The site on this target, a DUF4019 domain-containing protein from an unclassified Massilia, poses a problem of mixed chemistry. Nonpolar helical side chains lie near acidic and basic ones, so an antibody Fv must cover a greasy surface without burying unpartnered charges. All structures and outcomes here are model predictions, and none has been measured.

Target sequence: MKKMIATALAACVLVANPAFAQDSKALAAAHGSAQRWLKLVDKEDYSGAWDASASDVRANTPKMAWNMLLSATHLPLGQLRVRKLKSTALDAGGKRVSFEFDSEFEKDNKVLEKVTTVLDKDGAWRVTGYSVSAD

Starting heavy and light chains: VH: EVQLLESGGGLVQPGGSLRLSCAASGFTFSYHAMSWVRQAPGKGLEWVSAISGFGIQIYYADSVKGRFTISRDNSKNTLYLQMNSLRDEDTAVYYCAKNGGGIGSYYFADWGQGTLVTVSS VL: DIQMTQSPSSLSASVGDRVTITCQASQDVSFNLNWYQQRPGKAPKLLIFEIDNLHTGVPSRFSGSGSGTDFTFTISSLQPEDIATYYCQQYNKGIYTFGQGTKLEIK

Numbering is sequential along each chain. Initially, heavy-chain Y31, F54, I56 and I103 cover the target's helical stretch from A65 to T73, while light-chain F31 and E50 meet target R96 on a strand. Each design is built on and compared with the baseline, the best design so far.

Scoring of heavy-chain I56L+I103T places it far below the baseline in predicted binding. No reliable pose emerges. In the baseline, I56 rests on target A65 and M68, while I103, in CDR-H3, nestles against target W66, L69 and L70 and shares a backbone hydrogen bond with target Y130. Smaller, polar threonine may cover that patch poorly, though the two swaps are not separated.

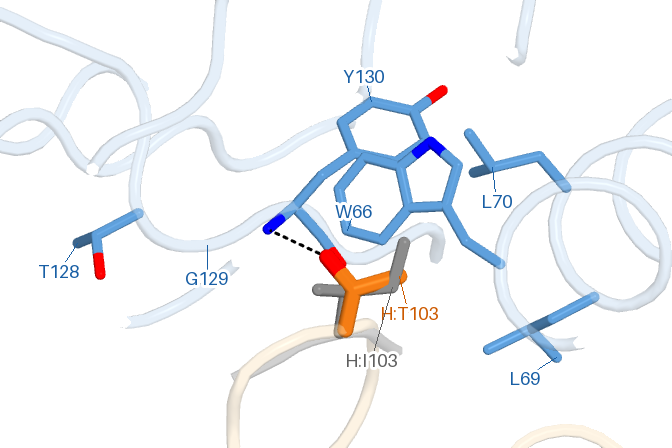
Heavy-chain I103T near target W66, L69, L70 and Y130, with the old side chain gray, the new one orange and target residues blue. Only one of the repeated predictions is pictured each time, with dashes for its possible hydrogen bonds; only those that persist from model to model count as bonds in the text.

For heavy-chain I103K with light-chain F49Y, the computed verdict is strongly detrimental. The complex cannot be placed with confidence. Framework residue F49 only grazes target K114, so the likelier cause is lysine, which would bring a charge into the nonpolar patch that I103 occupies.

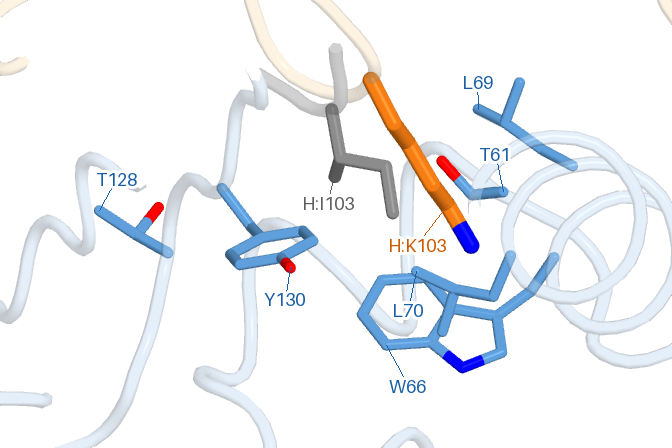
Heavy-chain I103K, overlaid on the baseline pose, near target W66, L69 and L70.

The binder bearing heavy-chain G101F+Y106V and light-chain F31H is predicted to underperform the baseline by a wide margin. Its pose is uncertain. G101 lightly touches target S131, Y106 brushes target N60 and T61, and F31 lies against target R96 and V118. Added bulk in CDR-H3, removal of the tyrosine ring and a more polar ring in CDR-L1 could each contribute.

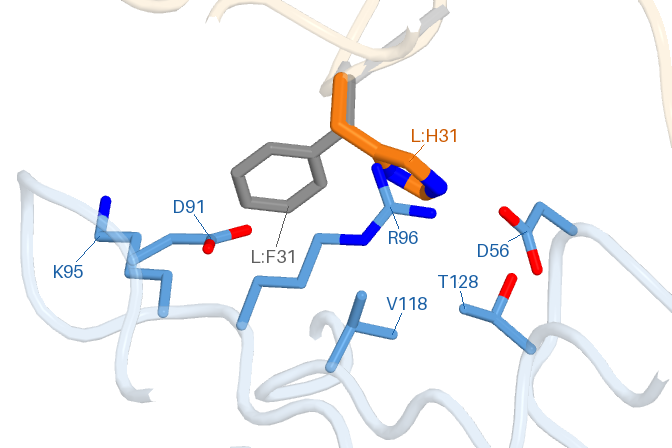
Light-chain F31H, overlaid on the baseline pose, near target K95, R96 and V118.

If the binder undergoes heavy-chain I103K+Y106S, its complex is expected to form far less readily. Again no dependable pose results. Lysine at 103 now accompanies a large loss with two different partners, which suggests that charge is unwelcome beside target W66 and L69, although serine also removes the ring near target N60.

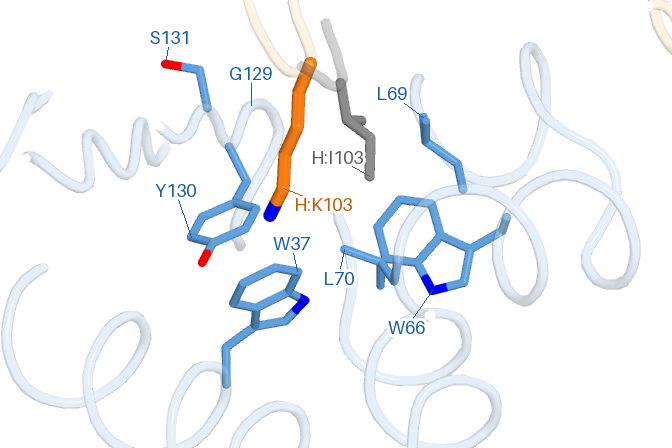
Heavy-chain I103K, overlaid on the baseline pose, near target W66, L69, Y130 and S131.

Modelling places heavy-chain G53P with light-chain N53R+N92H above the baseline. In CDR-H2, proline reaches target L69, where glycine had no steady contact. In CDR-L2, arginine trades a hydrogen bond to target K3 for bonds to target S98 and T116, and lies against target R96 despite their like charges. H92 merely grazes target N60.

Elsewhere, heavy-chain Y106 gains a hydrogen bond to target T61, light-chain F31 and D52 engage target A92, and heavy-chain I56 leaves target A65. Added nonpolar cover and hydrogen bonding plausibly both help. All three swaps enter the baseline.

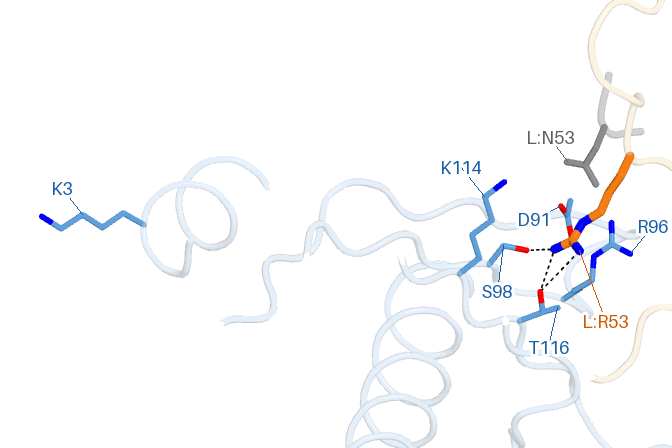
Light-chain N53R near target K3, R96, S98 and T116.

The predicted verdict on heavy-chain F54L+Q57M is inconsequential. In CDR-H2, leucine keeps phenylalanine's contacts with target M68 and A72 but not L69, and methionine rests on target P62 as glutamine did. Heavy-chain Y31 loses its hold on target A72, and light-chain R53 its bond to target T116. These contacts appear dispensable here, but with no gain the baseline stands.

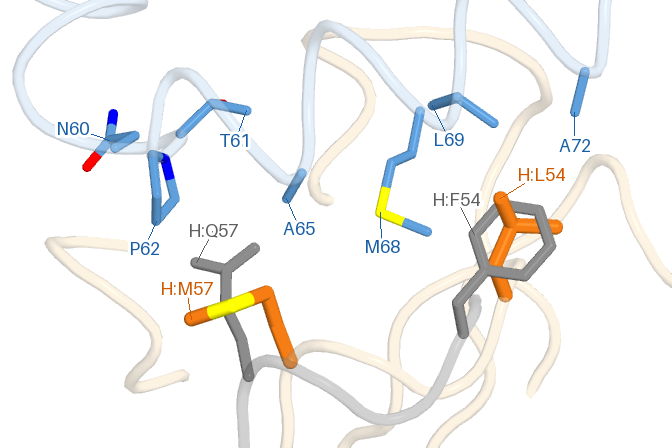
Heavy-chain F54L+Q57M near target P62, M68, L69 and A72.

A binder carrying heavy-chain Y106K and light-chain S30R+F31L falls far short of the baseline in the model. No trustworthy pose is found. The swaps replace Y106, which meets target N60 and T61, S30, which hydrogen-bonds to target D56, and F31, which spans target A92, K95, R96 and V118. Losing two aromatic rings is a plausible cause, and may mask any effect of the arginine.

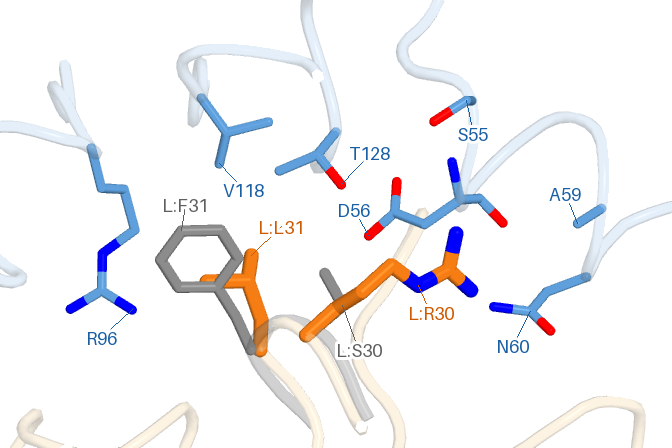
Light-chain F31L+S30R, overlaid on the baseline pose, near target D56, R96 and V118.

With heavy-chain P53L+G102R and light-chain R53T, the complex is predicted to form much less readily. The model settles on no clear pose. The design removes the proline on target L69 and the arginine bonded to target S98 and T116. It also inserts a long, charged side chain where G102 skims target Y130 and S131, possibly crowding CDR-H3.

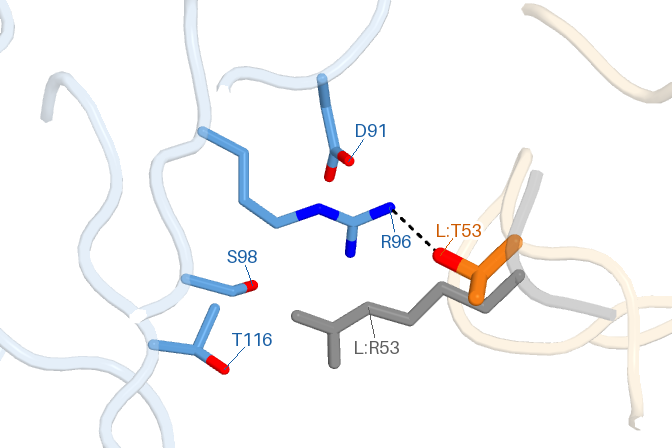
Light-chain R53T near target R96, S98 and T116.

Scoring puts heavy-chain Y31K+Y106Q far beneath the baseline in predicted binding. Y31, in CDR-H1, had covered target A72 and T73 and hydrogen-bonded to the A72 backbone. In a shifted pose, lysine instead forms a salt bridge with target D108 and touches target A134, while Q106 loses the contacts with target N60 and T61. Heavy-chain F54 leaves target M68 and L69, and heavy-chain Q57 leaves target P62. The salt bridge and a few new light-chain contacts apparently cannot repay the lost grip on the helix.

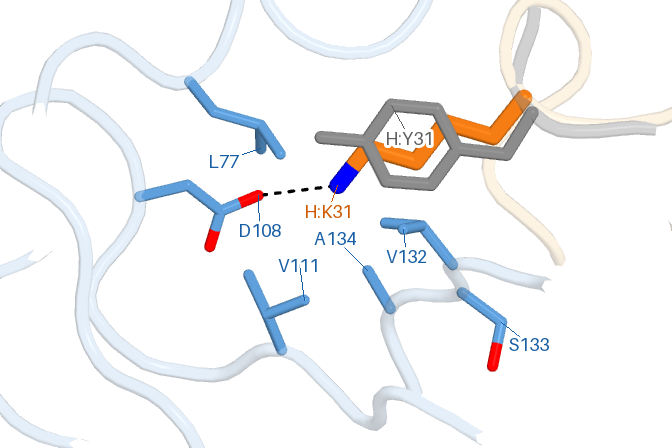
Heavy-chain Y31K, with the old binder overlaid on the new pose, near target D108, V132 and A134.

For heavy-chain H32R with light-chain F31Y, the modelled verdict is severely detrimental. Arginine only brushes target V132, from a position that had no steady contact. Tyrosine retains target R96 and V118 but gives up A92 and K95. Its hydroxyl may fit poorly there, or the arginine may disturb CDR-H1, but these modest contact changes do not explain so large a drop.

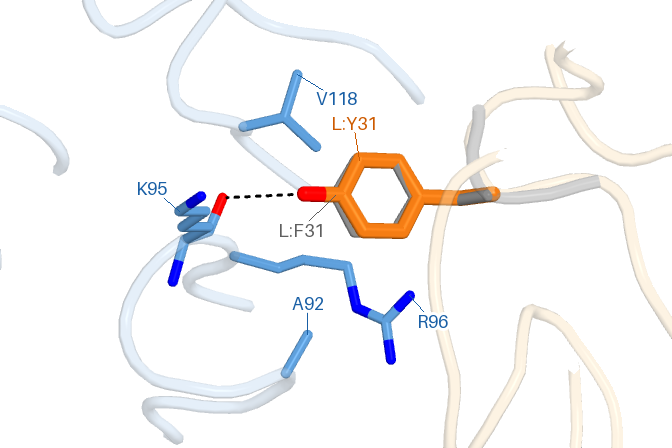
Light-chain F31Y near target A92, K95, R96 and V118.

The binder bearing heavy-chain Y31L and light-chain N32Y is predicted to outperform the baseline. Leucine stays on target A72 but gives up the hydrogen bond and the contact with target T73. In CDR-L1, tyrosine lies against target D56, whereas asparagine only grazed target N60. Heavy-chain I56 regains target A65 and heavy-chain I103 reaches target V57, while heavy-chain Y106 and light-chain K93 lose hydrogen bonds to target T61 and N60, respectively. Closer packing seems to outweigh the lost bonds, and both swaps are carried forward.

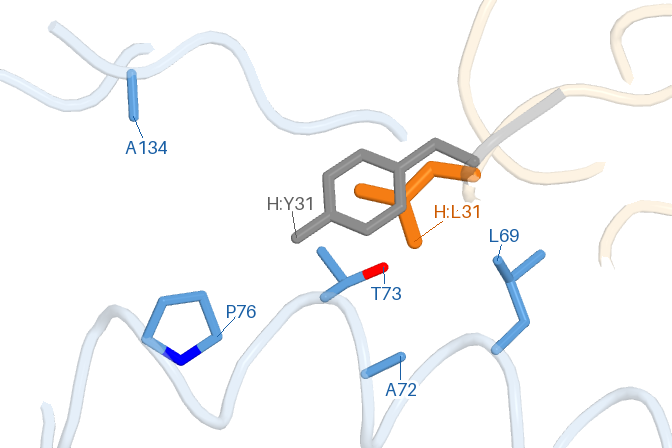
Heavy-chain Y31L near target L69, A72 and T73.

If the binder takes heavy-chain Y106D and light-chain S30N+D52W, its complex is expected to form far less readily. The pose is unresolved. D52 had formed a salt bridge with target R96, despite lying near target D91, and bulky, neutral tryptophan cannot replace that pairing. The design also alters the S30 side chain bonded to target D56 and exchanges the Y106 ring for a charge, so the cause remains ambiguous.

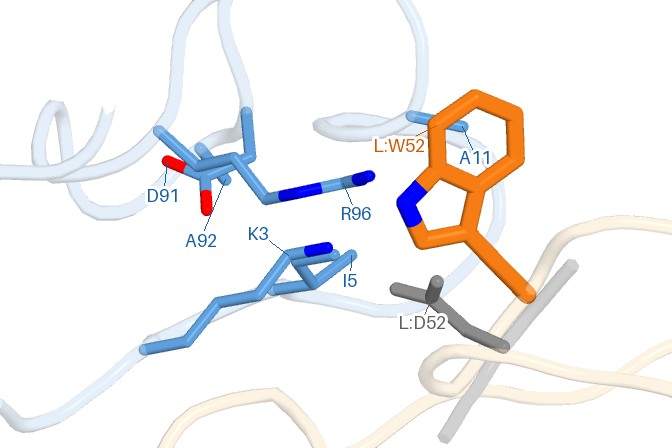
Light-chain D52W near target D91, A92 and R96.

Modelling ranks heavy-chain L31Y+I103F+S105G far below the baseline. It yields no credible pose. Tyrosine at 31 was accommodated earlier, which directs suspicion to CDR-H3. Phenylalanine is nonpolar but may be too large for the space I103 fills among target V57, W66 and L69. S105 has no steady target contact, though glycine there could loosen the loop.

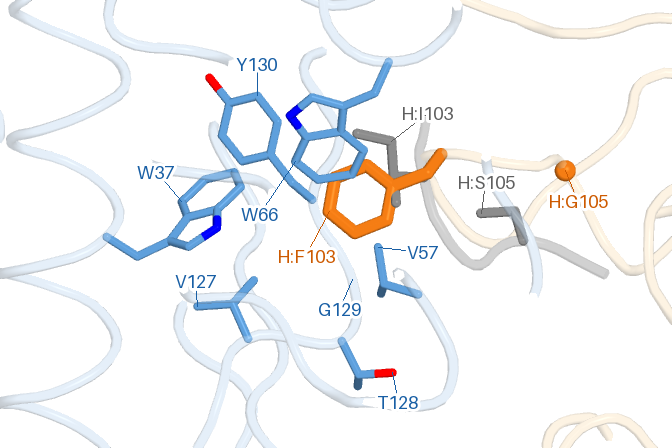
Heavy-chain I103F+S105G near target V57, W66 and Y130.

For heavy-chain I56L+G100P with light-chain S30R+Y91H, the computed verdict is beneficial. Where serine offered a hydrogen bond to target D56, arginine forms salt bridges with target D56 and D120 and lies along target K121. This charge pairing is the most visible gain, though it is not isolated. P100 makes no steady contact but may stiffen CDR-H3.

Meanwhile, L56 keeps target M68 but loses M64 and A65, and H91 touches target N60 more lightly than tyrosine did. Heavy-chain F54 and I103 release target A72 and V57, respectively. All four swaps join the baseline. Their success here suggests that I56L and S30R were not the main liabilities in their earlier combinations.

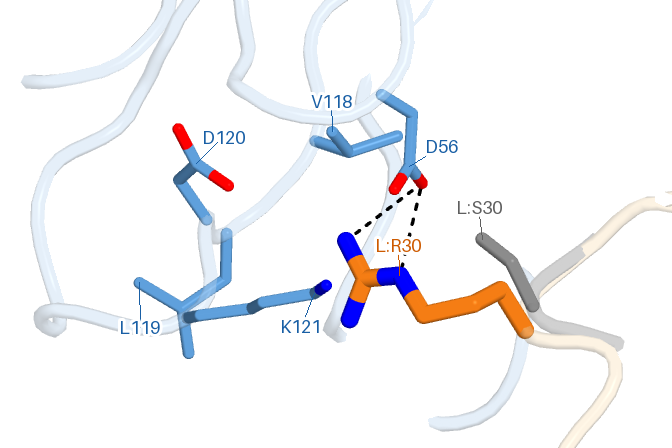
Light-chain S30R near target D56, D120 and K121.

A binder with heavy-chain P53T+L56K underperforms the baseline in the prediction. Proline and leucine had rested on target L69 and M68, respectively, and their replacements only skim those residues. Heavy-chain L31 also loses contact with target L69. Polar and charged side chains appear poorly matched to this nonpolar helix face.

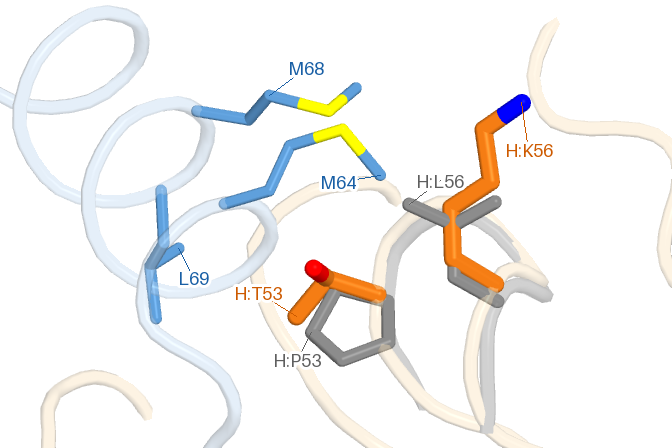
Heavy-chain L56K+P53T near target M64, M68 and L69.

With heavy-chain F54Y+Q57L+I103S and light-chain R30Y, the complex is predicted to form much less readily. The pose shifts: Y54 moves from target M68 and L69 to A72 and L75, and L57 from target N60 and P62 to A65 and M68. Heavy-chain L31 and P53 also slide along the helix, and heavy-chain Y106 leaves target N60. Y30 touches target D56 and A59 but cannot make the salt bridges. S103 still contacts target W66 and L69, adds L70 and keeps the backbone bond to target Y130, though it offers little nonpolar surface. Lost charge pairing and poorer burial may both matter.

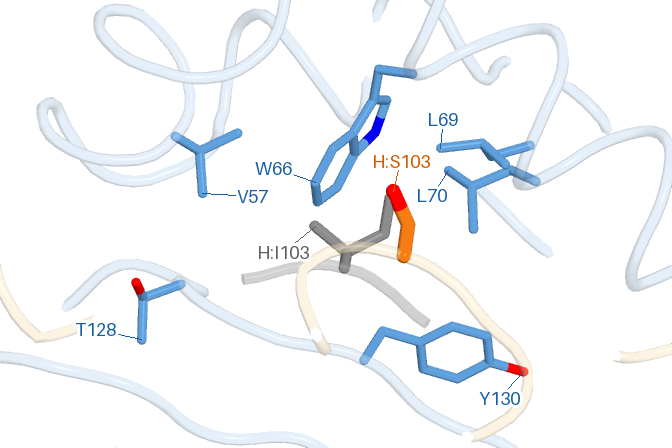
Heavy-chain I103S near target W66, L69, L70 and Y130.

Scoring of heavy-chain L31I with light-chain K93Q places it below the baseline in predicted binding. Isoleucine keeps leucine's contacts with target L69 and A72, and glutamine, like lysine, just grazes target N60, so the direct contacts do not explain the decline. Elsewhere in the light chain, R30 leaves target K121, Y32 gains a hydrogen bond to target D56, and F31 moves from target A92 and K95 to R96 and T128.

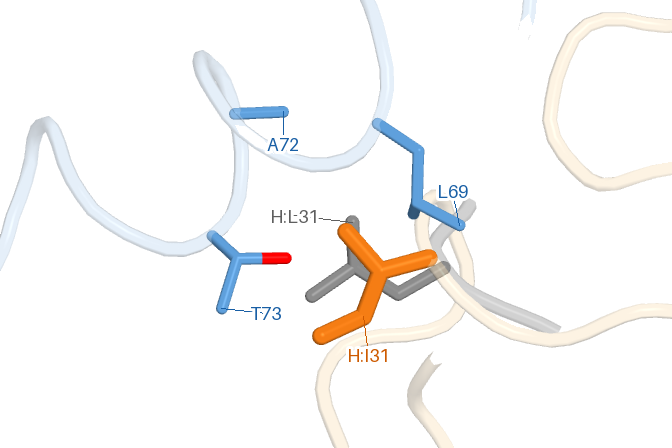
Heavy-chain L31I near target L69, A72 and T73.

The best design overall carries heavy-chain Y31L+G53P+I56L+G100P and light-chain S30R+N32Y+N53R+Y91H+N92H. It is predicted to bind far better than the starting Fv, with a confidently modelled interface.

Final heavy and light chains: VH: EVQLLESGGGLVQPGGSLRLSCAASGFTFSLHAMSWVRQAPGKGLEWVSAISPFGLQIYYADSVKGRFTISRDNSKNTLYLQMNSLRDEDTAVYYCAKNPGGIGSYYFADWGQGTLVTVSS VL: DIQMTQSPSSLSASVGDRVTITCQASQDVRFYLNWYQQRPGKAPKLLIFEIDRLHTGVPSRFSGSGSGTDFTFTISSLQPEDIATYYCQQHHKGIYTFGQGTKLEIK

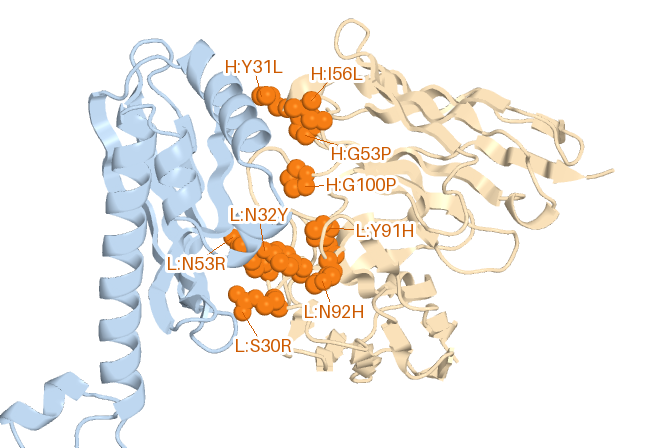
The final complex, with the target pale blue, the binder pale orange and side chains that differ from the start as orange spheres.

The predictions favor nonpolar cover of the target's helical face. Heavy-chain L31, P53, F54 and L56 together enclose target M68, L69 and A72, while heavy-chain I103 meets target W66 and L69 and bonds through its backbone to target Y130. Heavy-chain Q57 and Y106 supply hydrogen bonds at target N60 and T61. Positions 54 and 57 show some latitude, accepting leucine and methionine together.

On the light chain, the predictions favor matched charges flanking aromatic rings: R30 against target D56 and D120, D52 against target R96, F31 on target A92, K95 and V118, and Y32 on target D56. Light-chain R53 is accommodated beside target R96 despite their like charges.

They disfavor polar or charged swaps on the helix face and replacement of heavy-chain I103, heavy-chain Y106 or light-chain F31. Every design altering one of those three is predicted to be far worse, although each carries other swaps, so the case for keeping them rests on recurrence rather than isolated tests.